The starting design is a nanobody against a SnoaL-like domain-containing protein from Salinicoccus.

Target: MTNNNEMIDTADRWIEYCNEQDLEGLAGITAEELEVHGPKGTATIDKTGLKEWMERANLKLETFEHYARDNKVVMGQHGIWLDTNGAVKGEQDVYTVLVFDREKVGALGRFDDKEQAFDVTGLEEGDRIR

Starting nanobody: QVQLQESGGGLVQAGGSLRLSCAASGRTFRITITGWFRQAPGKEREFVAAVTKLFGTTYNADSVKGRFTISRDNAKNTVSLQMNSLKPEDTAVYYCAALRRVYGGNIDAAYWGQGTQVTVSS

A model of the two together, with the target as the first chain:
């Protein structure tokens, strides 16, 4: 990524692929090994794991703000979680972090609040782009 | 495949310090989590510390928290373990490992180094 707008465009496309459950599109802009950060620790997933993750998540995200610096993007998002029948299980705002390895998404984290996302990335309010 | 090469082991007096290094080569793009384990004679191999490639998150076993610091140099594909305030109980063979996860007590390693001996004398 050579600038923040290109990185944010790719991050938005990444989210769109997730929302549409387009595995081939998603895998095409995701590193072969994806680092997944969570509250209980970190795991690595490959394309098979990415498929399973996308199918189980069953969630729709609408991004309302972007922060970016270096190779990192923080997105504030409205999320709607669905059950296996497509019914709404819940709604909440979340913060998704993507870290890029060159031109592909290499790491993913989802956080309940902005402060946690900023803590792990080193970004701050002044890094807001959109 | 991935190769991991440890260095920096040796003999040190209690209270002293050592710095271990782990150099990765081969298909290093497959490494997203790198950690250190140790095994004393007659004991099970135990987790010491880990660091993630992109987020840079660190994890430490309680027994070494505050004394050991793990760090990563992505440009050189190396991970280091700074060990301070060493105790005789830290005596072990230290192994570098590429991990699939460090999650809720579930720590899964894909590749191991050969090990480097650390001996702490009283």
């Amino acid at each position: 990524m050579t600038n923040n707008n290109e990185m944010i465009d790719t991050a938005d496309r990444w989210i769109e692929y997730c929302n549409e459950q387009d595995l081939e599109g998603l895998a095409g802009i995701t590193a072969e090994e994806l680092e997944v950060h969570g509250p209980k620790g970190t795991a690595t997933i490959d394309k098979t794991g990415l498929k399973e993750w996308m199918e189980r998540a069953n969630l729709k995200l609408e991004t309302f703000e972007h922060y970016a610096r270096d190779n990192k993007v923080v997105m504030g998002q409205h999320g709607i979680w669905l059950d296996t029948n497509g019914a709404v299980k819940g709604e909440q705002d979340v913060y998704t972090v993507l870290v890029f390895d060159r031109e592909k998404v290499g790491a993913l984290g989802r956080f309940d609040d902005k402060e946690q996302a900023f803590d792990v990335t080193g970004l701050e309010e002044g890094d807001r782009i959109r | 495949q991935v190769q991991l090469q440890e260095s920096g082991g040796g003999l040190v007096q209690a209270g002293g310090s050592l710095r271990l290094s782990c150099a990765a080569s081969g298909r290093t793009f497959r490494i997203t989590i790198t950690g250190w384990f140790r095994q004393a004679p007659g004991k099970e191999r135990e987790f010491v510390a880990a660091v993630t490639k992109l987020f840079g998150t660190t994890y430490n076993a309680d027994s070494v928290k505050g004394r050991f610091t793990i760090s990563r140099d992505n440009a050189k594909n190396t991970v280091s373990l700074q060990m301070n305030s060493l105790k005789p109980e830290d005596t072990a063979v230290y192994y570098c490992a590429a991990l699939r996860r460090v999650y809720g007590g579930n720590i899964d390693a894909a590749y191991w180094g050969q090990g480097t001996q650390v001996t702490v004398s009283s």

Residues are numbered sequentially along each chain, not by an antibody scheme. All structures and binding outcomes here are computed, with no experimental measurements behind them.

The nanobody sits mainly against the target's strands. In CDR1, R30 forms a salt bridge with target E33. CDR2 hydrogen-bonds to target E35, places L54 and F55 on a largely nonpolar patch around target V99 and A107, and lays Y59 against target G41 and T42. CDR3 pairs backbone to backbone with target K40, T42 and T44. This design is the first baseline, and each round mutates the best design so far.

## Round 1: Y59V

Y59V, in CDR2, is predicted to bind far worse. The tyrosine covers target G41 and T42 and hydrogen-bonds to T42, including its backbone. Valine, shorter and without a hydroxyl, keeps none of these contacts, and binder K53 also loses its backbone hydrogen bond to target E35.

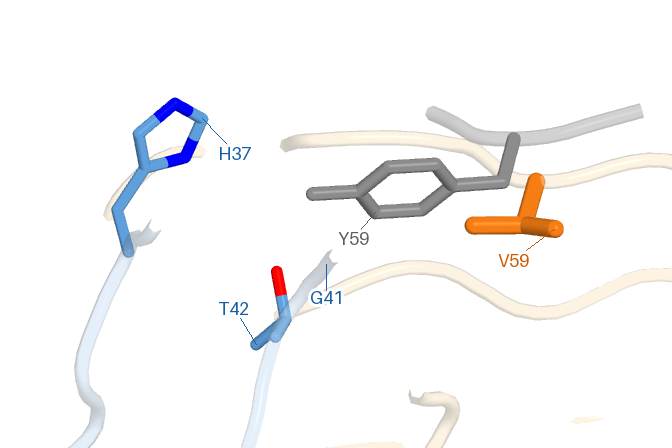
Y59V near target H37, G41 and T42, with the old side chain gray, the new one orange and target residues blue. In every panel, a dashed line is a polar contact in that particular model; the text follows the consensus of the predictions, so the two can differ.

## Round 2: F55Y/G104F

F55Y/G104F, spanning CDR2 and CDR3, is strongly disfavored by the calculation. No reliable pose emerges. In the baseline, F55 nestles among target V97, V99, A107 and V120, while G104 makes a backbone hydrogen bond with target K40. A hydroxyl may suit that nonpolar patch poorly, or a ring may disturb the glycine's backbone geometry, but the effects cannot be separated.

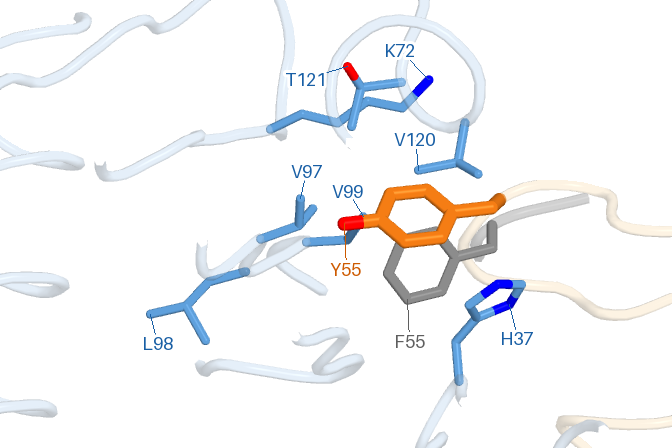
F55Y laid onto the earlier design's pose, near target H37, V97, V99 and V120.

## Round 3: G56L

G56L, in CDR2, ranks better and becomes the baseline. Neither residue holds a lasting contact with the target, though binder T52 now leans against target E35. Replacing a flexible glycine may steady the loop, but the contacts do little to explain the gain.

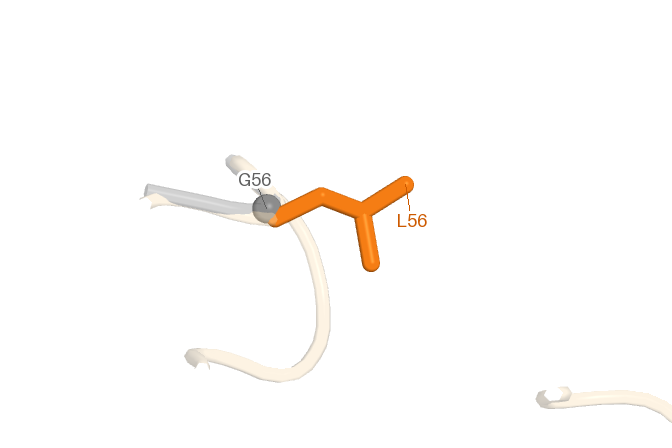
G56L, with no target residue close enough to be drawn.

## Round 4: I33V

I33V, in CDR1, ranks far worse. Isoleucine rests against target T42, whereas valine, one carbon smaller, only grazes T42 and T44. New contacts from binder R30 and T32 do not compensate, suggesting that the extra reach matters here.

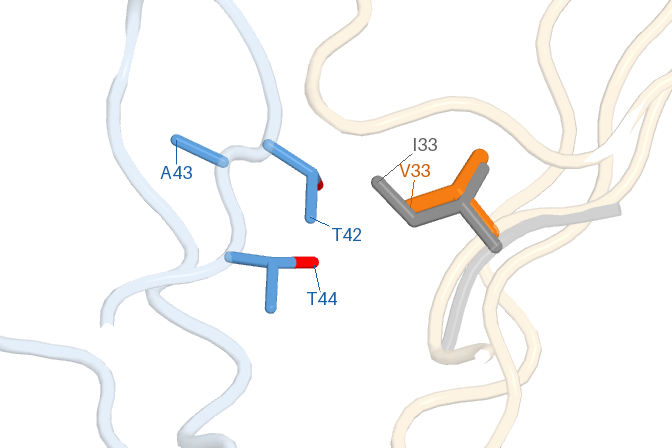
I33V beside target T42, A43 and T44.

## Round 5: L54H/T57M

The calculation favors the CDR2 pair L54H/T57M, and both mutations are carried forward. H54 keeps leucine's backbone hydrogen bond to target E35 and its contacts with V99, G106 and A107, and adds packing against E35 and D101. A flat, polar ring plausibly suits this border between nonpolar and acidic residues. M57 touches target H37, as threonine did. This round alone cannot divide the credit.

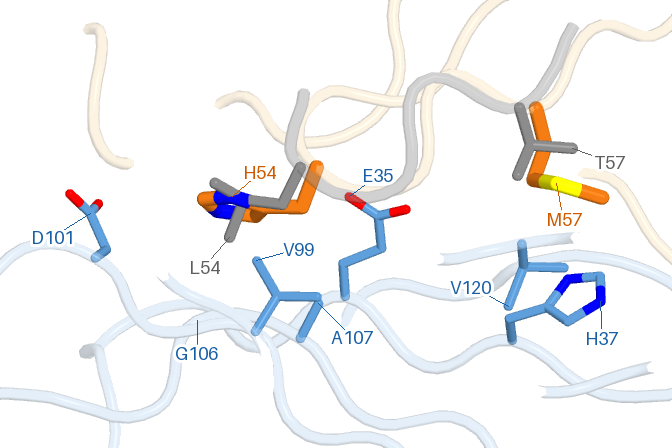
L54H/T57M among target E35, H37, V99, D101, G106, A107 and V120.

## Round 6: H54K

H54K, in CDR2, is predicted to bind much worse. Lysine forms a salt bridge with target D101 but gives up histidine's packing against V99, D101 and G106. Covering this surface, as both leucine and histidine do, appears to matter more than pairing charges.

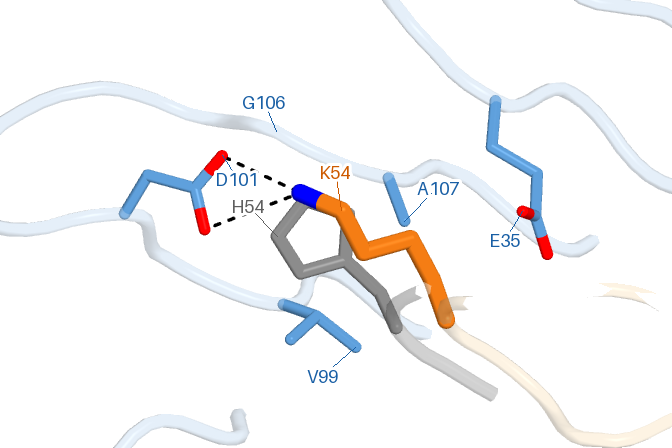
H54K near target E35, V99, D101, G106 and A107.

## Round 7: Y59A/Y103K

Y59A/Y103K, in CDR2 and CDR3, falls far below the baseline in the ranking. Alanine loses all of Y59's contacts. Y103 lies across target K40, G41 and A43, while lysine only brushes the like-charged K40, and binder G104 loses its backbone bond to that residue. Given round 1, the loss of Y59 could be enough, so the cost of Y103K is uncertain.

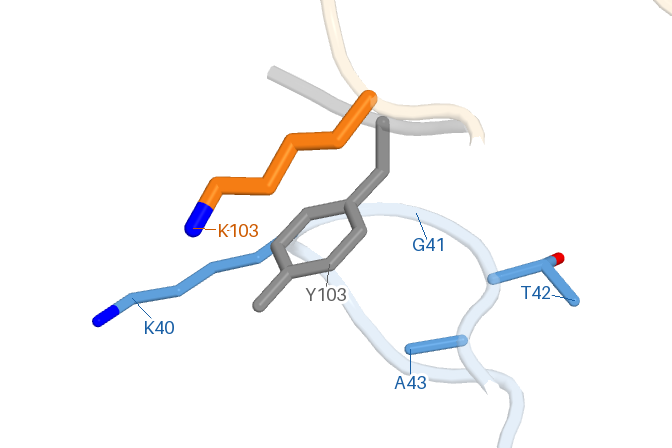
Y103K beside target K40, G41, T42 and A43.

## Round 8: R30F/T52P

R30F/T52P, in CDR1 and CDR2, is heavily disfavored by the calculation. F30 still touches target E33 but cannot form arginine's salt bridge, and P52 stays against target T42 without threonine's hydrogen bond to E35. Binder L56 now reaches target V120 and T121, while H54 and F55 lose some packing, hinting that CDR2 shifts. Either mutation could be responsible.

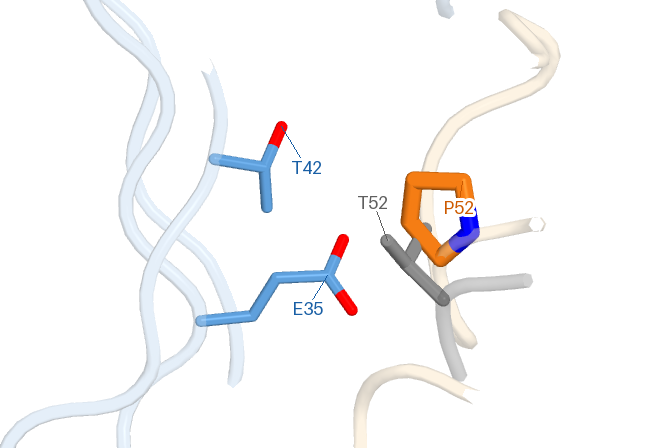
T52P next to target E35 and T42.

## Round 9: F29S

F29S, in CDR1, is predicted to bind better and joins the baseline. Phenylalanine merely rests against target E32, whereas serine hydrogen-bonds to it, and binder R27 and R30 both gain salt bridges to the same glutamate. A small polar residue probably suits this acidic loop and leaves room for the arginines, outweighing a lost hydrogen bond between binder T32 and target T44.

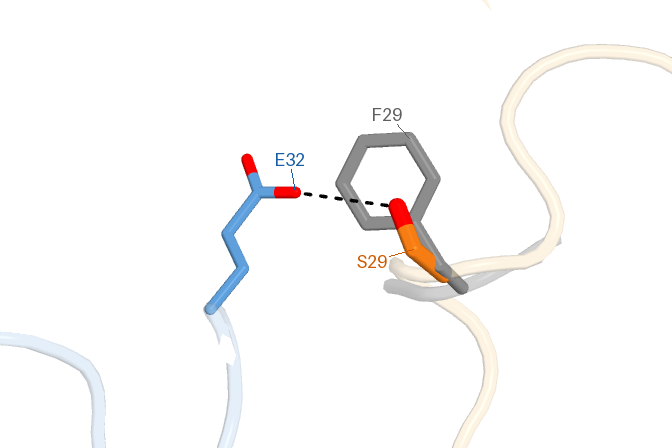
F29S beside target E32.

## Round 10: F55W

F55W, in CDR2, ranks much worse. Tryptophan keeps all of phenylalanine's contacts and adds target G109 and F111. Elsewhere, binder R30 loses packing against target E33, and R100 loses a hydrogen bond to target T44. The larger ring may push the rest of the nanobody out of place, so more contacts at one residue need not mean a better design.

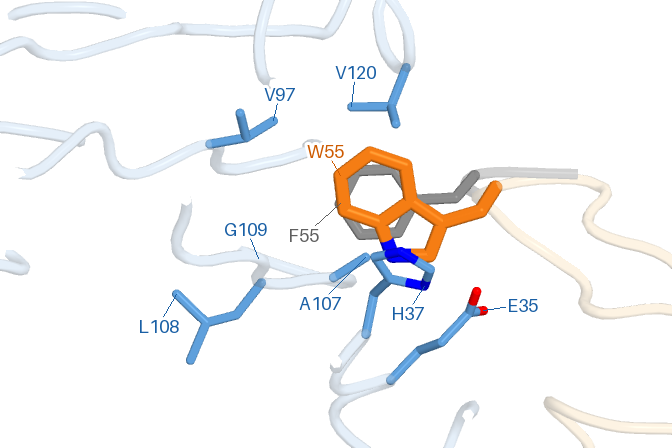
F55W among target E35, H37, V97, A107, L108, G109 and V120.

## Round 11: M57T

M57T, a reversion in CDR2, ranks about level with the baseline, so M57 stays. Methionine lies against target H37 and V120, while threonine only skims H37. Those contacts seem to add little, which points to L54H as the likelier source of the gain in round 5.

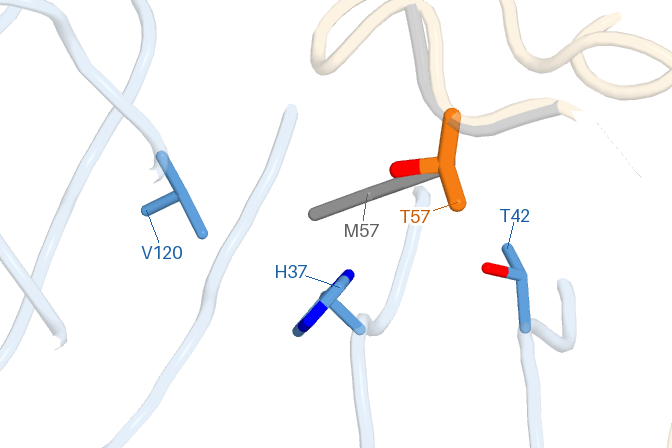
M57T near target H37, T42 and V120.

## Round 12: Y59S

The calculation strongly disfavors Y59S, in CDR2. Serine retains a hydroxyl but none of tyrosine's contacts with target G41 and T42, presumably because it is too short to reach them. Binder T32 and I33 also lose packing against target T44.

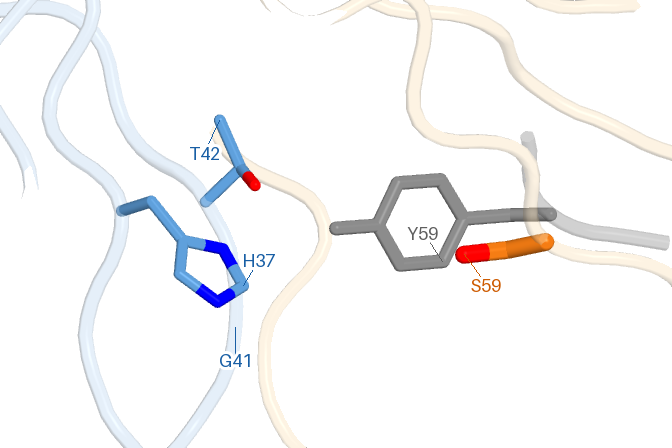
Y59S near target H37, G41 and T42.

## Round 13: R101W

R101W, in CDR3, is predicted to bind worse. Both side chains touch target A43, so the indole gains no new partner. Binder R100 loses a hydrogen bond to target T44 and I33 loses its contact there, suggesting that the rigid ring unsettles its neighbors.

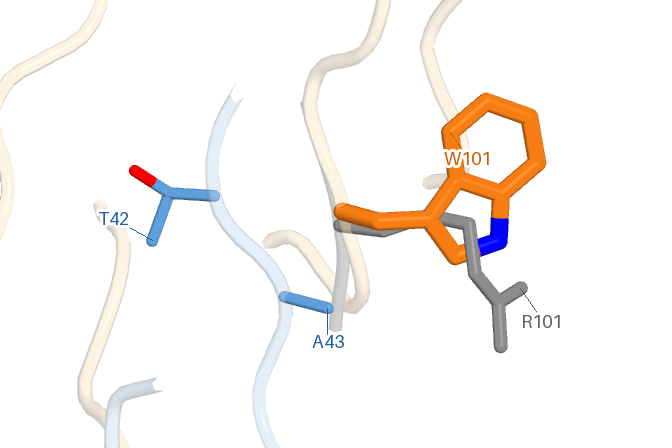
R101W beside target T42 and A43.

## Round 14: R27N/L99Q

R27N/L99Q, in CDR1 and CDR3, ranks well below the baseline, a large drop. Asparagine forfeits R27's salt bridge with target E32, and glutamine loses L99's faint contact with target T44. Binder I33 also comes away from target T42 and A43. This pair does not show which mutation costs more.

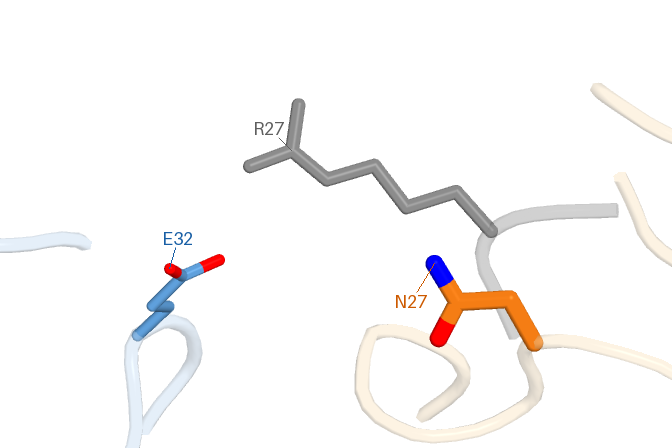
R27N near target E32.

## Round 15: F55S

F55S, in CDR2, is predicted to bind far worse. The model finds no dependable placement for the nanobody. Serine cannot replace a ring that spans target H37, V97, V99, A107, L108 and V120, which supports reading F55 as a hydrophobic anchor.

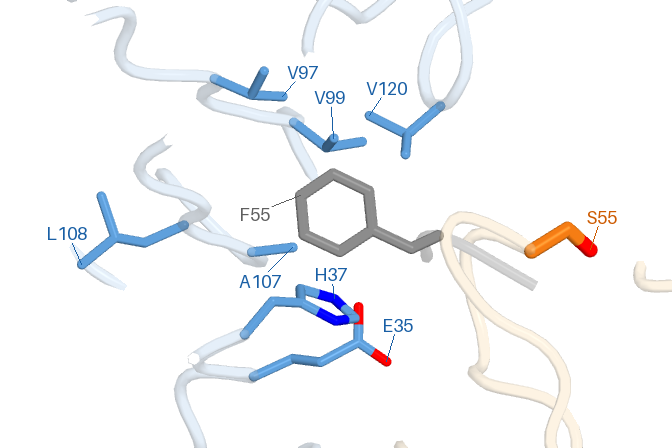
F55S among target E35, H37, V97, V99, A107, L108 and V120.

## Round 16: L99N

L99N, in CDR3, is sharply disfavored by the calculation. Leucine hardly meets target T44, and asparagine makes no lasting contact. Yet binder R27, T32 and I33 all lose interactions, even as V102 gains some. L99 may support CDR1 from within the nanobody, so its replacement could also account for round 14.

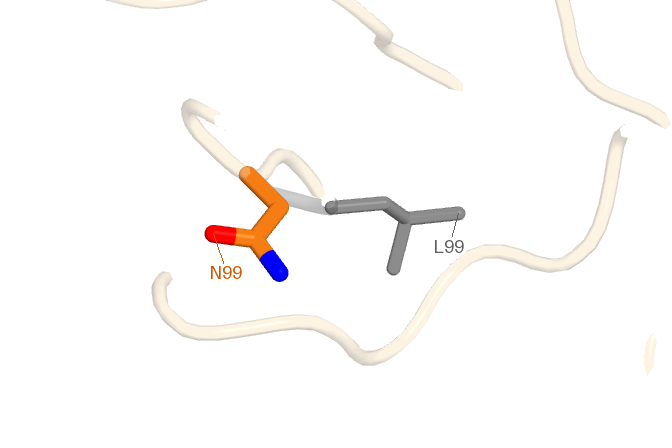
L99N, with no target residue close enough to be drawn.

## Round 17: Y59I

Y59I, in CDR2, ranks far worse. Isoleucine offers nonpolar bulk but reproduces neither tyrosine's packing against target G41 and T42 nor its hydrogen bonds. As with valine, alanine and serine, the side chain seems unable to bridge the gap.

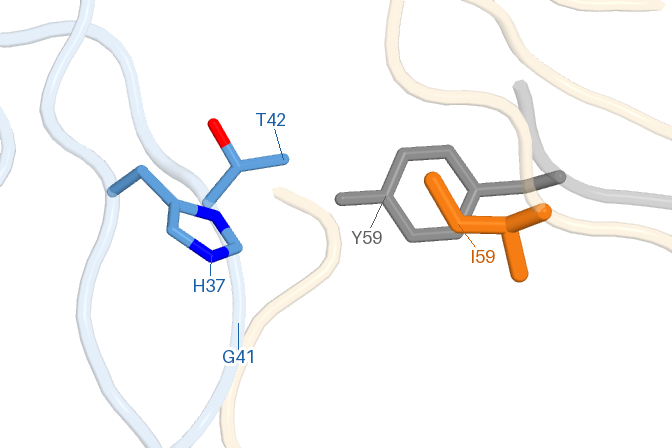
Y59I near target H37, G41 and T42.

## The resulting design

The best design carries F29S/L54H/G56L/T57M. It is predicted to bind far better than the start, and its interface is modelled with confidence.

Final nanobody: QVQLQESGGGLVQAGGSLRLSCAASGRTSRITITGWFRQAPGKEREFVAAVTKHFLMTYNADSVKGRFTISRDNAKNTVSLQMNSLKPEDTAVYYCAALRRVYGGNIDAAYWGQGTQVTVSS

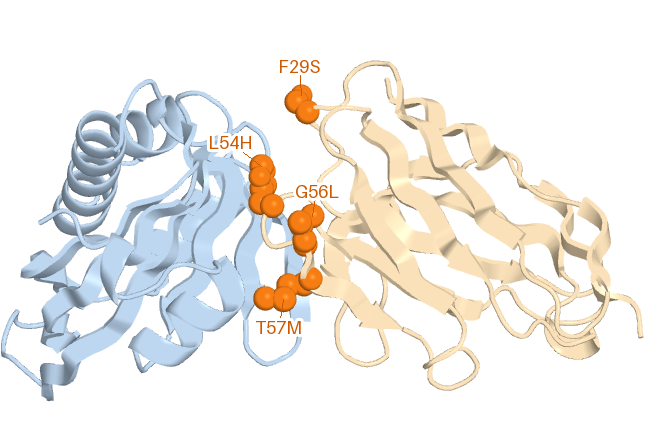
The final complex, with the target pale blue, the binder pale orange and side chains that differ from the start as orange spheres.

The predictions favor a binder that fills the patch around target V97, V99 and A107 with phenylalanine at 55, where serine appears too small and tryptophan too large. Beside it, histidine at 54 covers the border with target E35 and D101, while lysine fares poorly despite its salt bridge.

Along target K40 to T44, they favor tyrosine at 59, isoleucine at 33 and a CDR3 that preserves its backbone pairing. At the acidic E32 and E33, the preferred arrangement is a small hydrogen-bonding residue at 29 flanked by arginines at 27 and 30, though neither arginine is tested alone.

Residues with little direct contact also count: leucine is favored at both 56 and 99, whereas 57 accepts methionine or threonine. The calculations argue against shortening the side chain at 33 or 59, putting a polar amide at 99, and adding tryptophan's bulk at 55 or 101.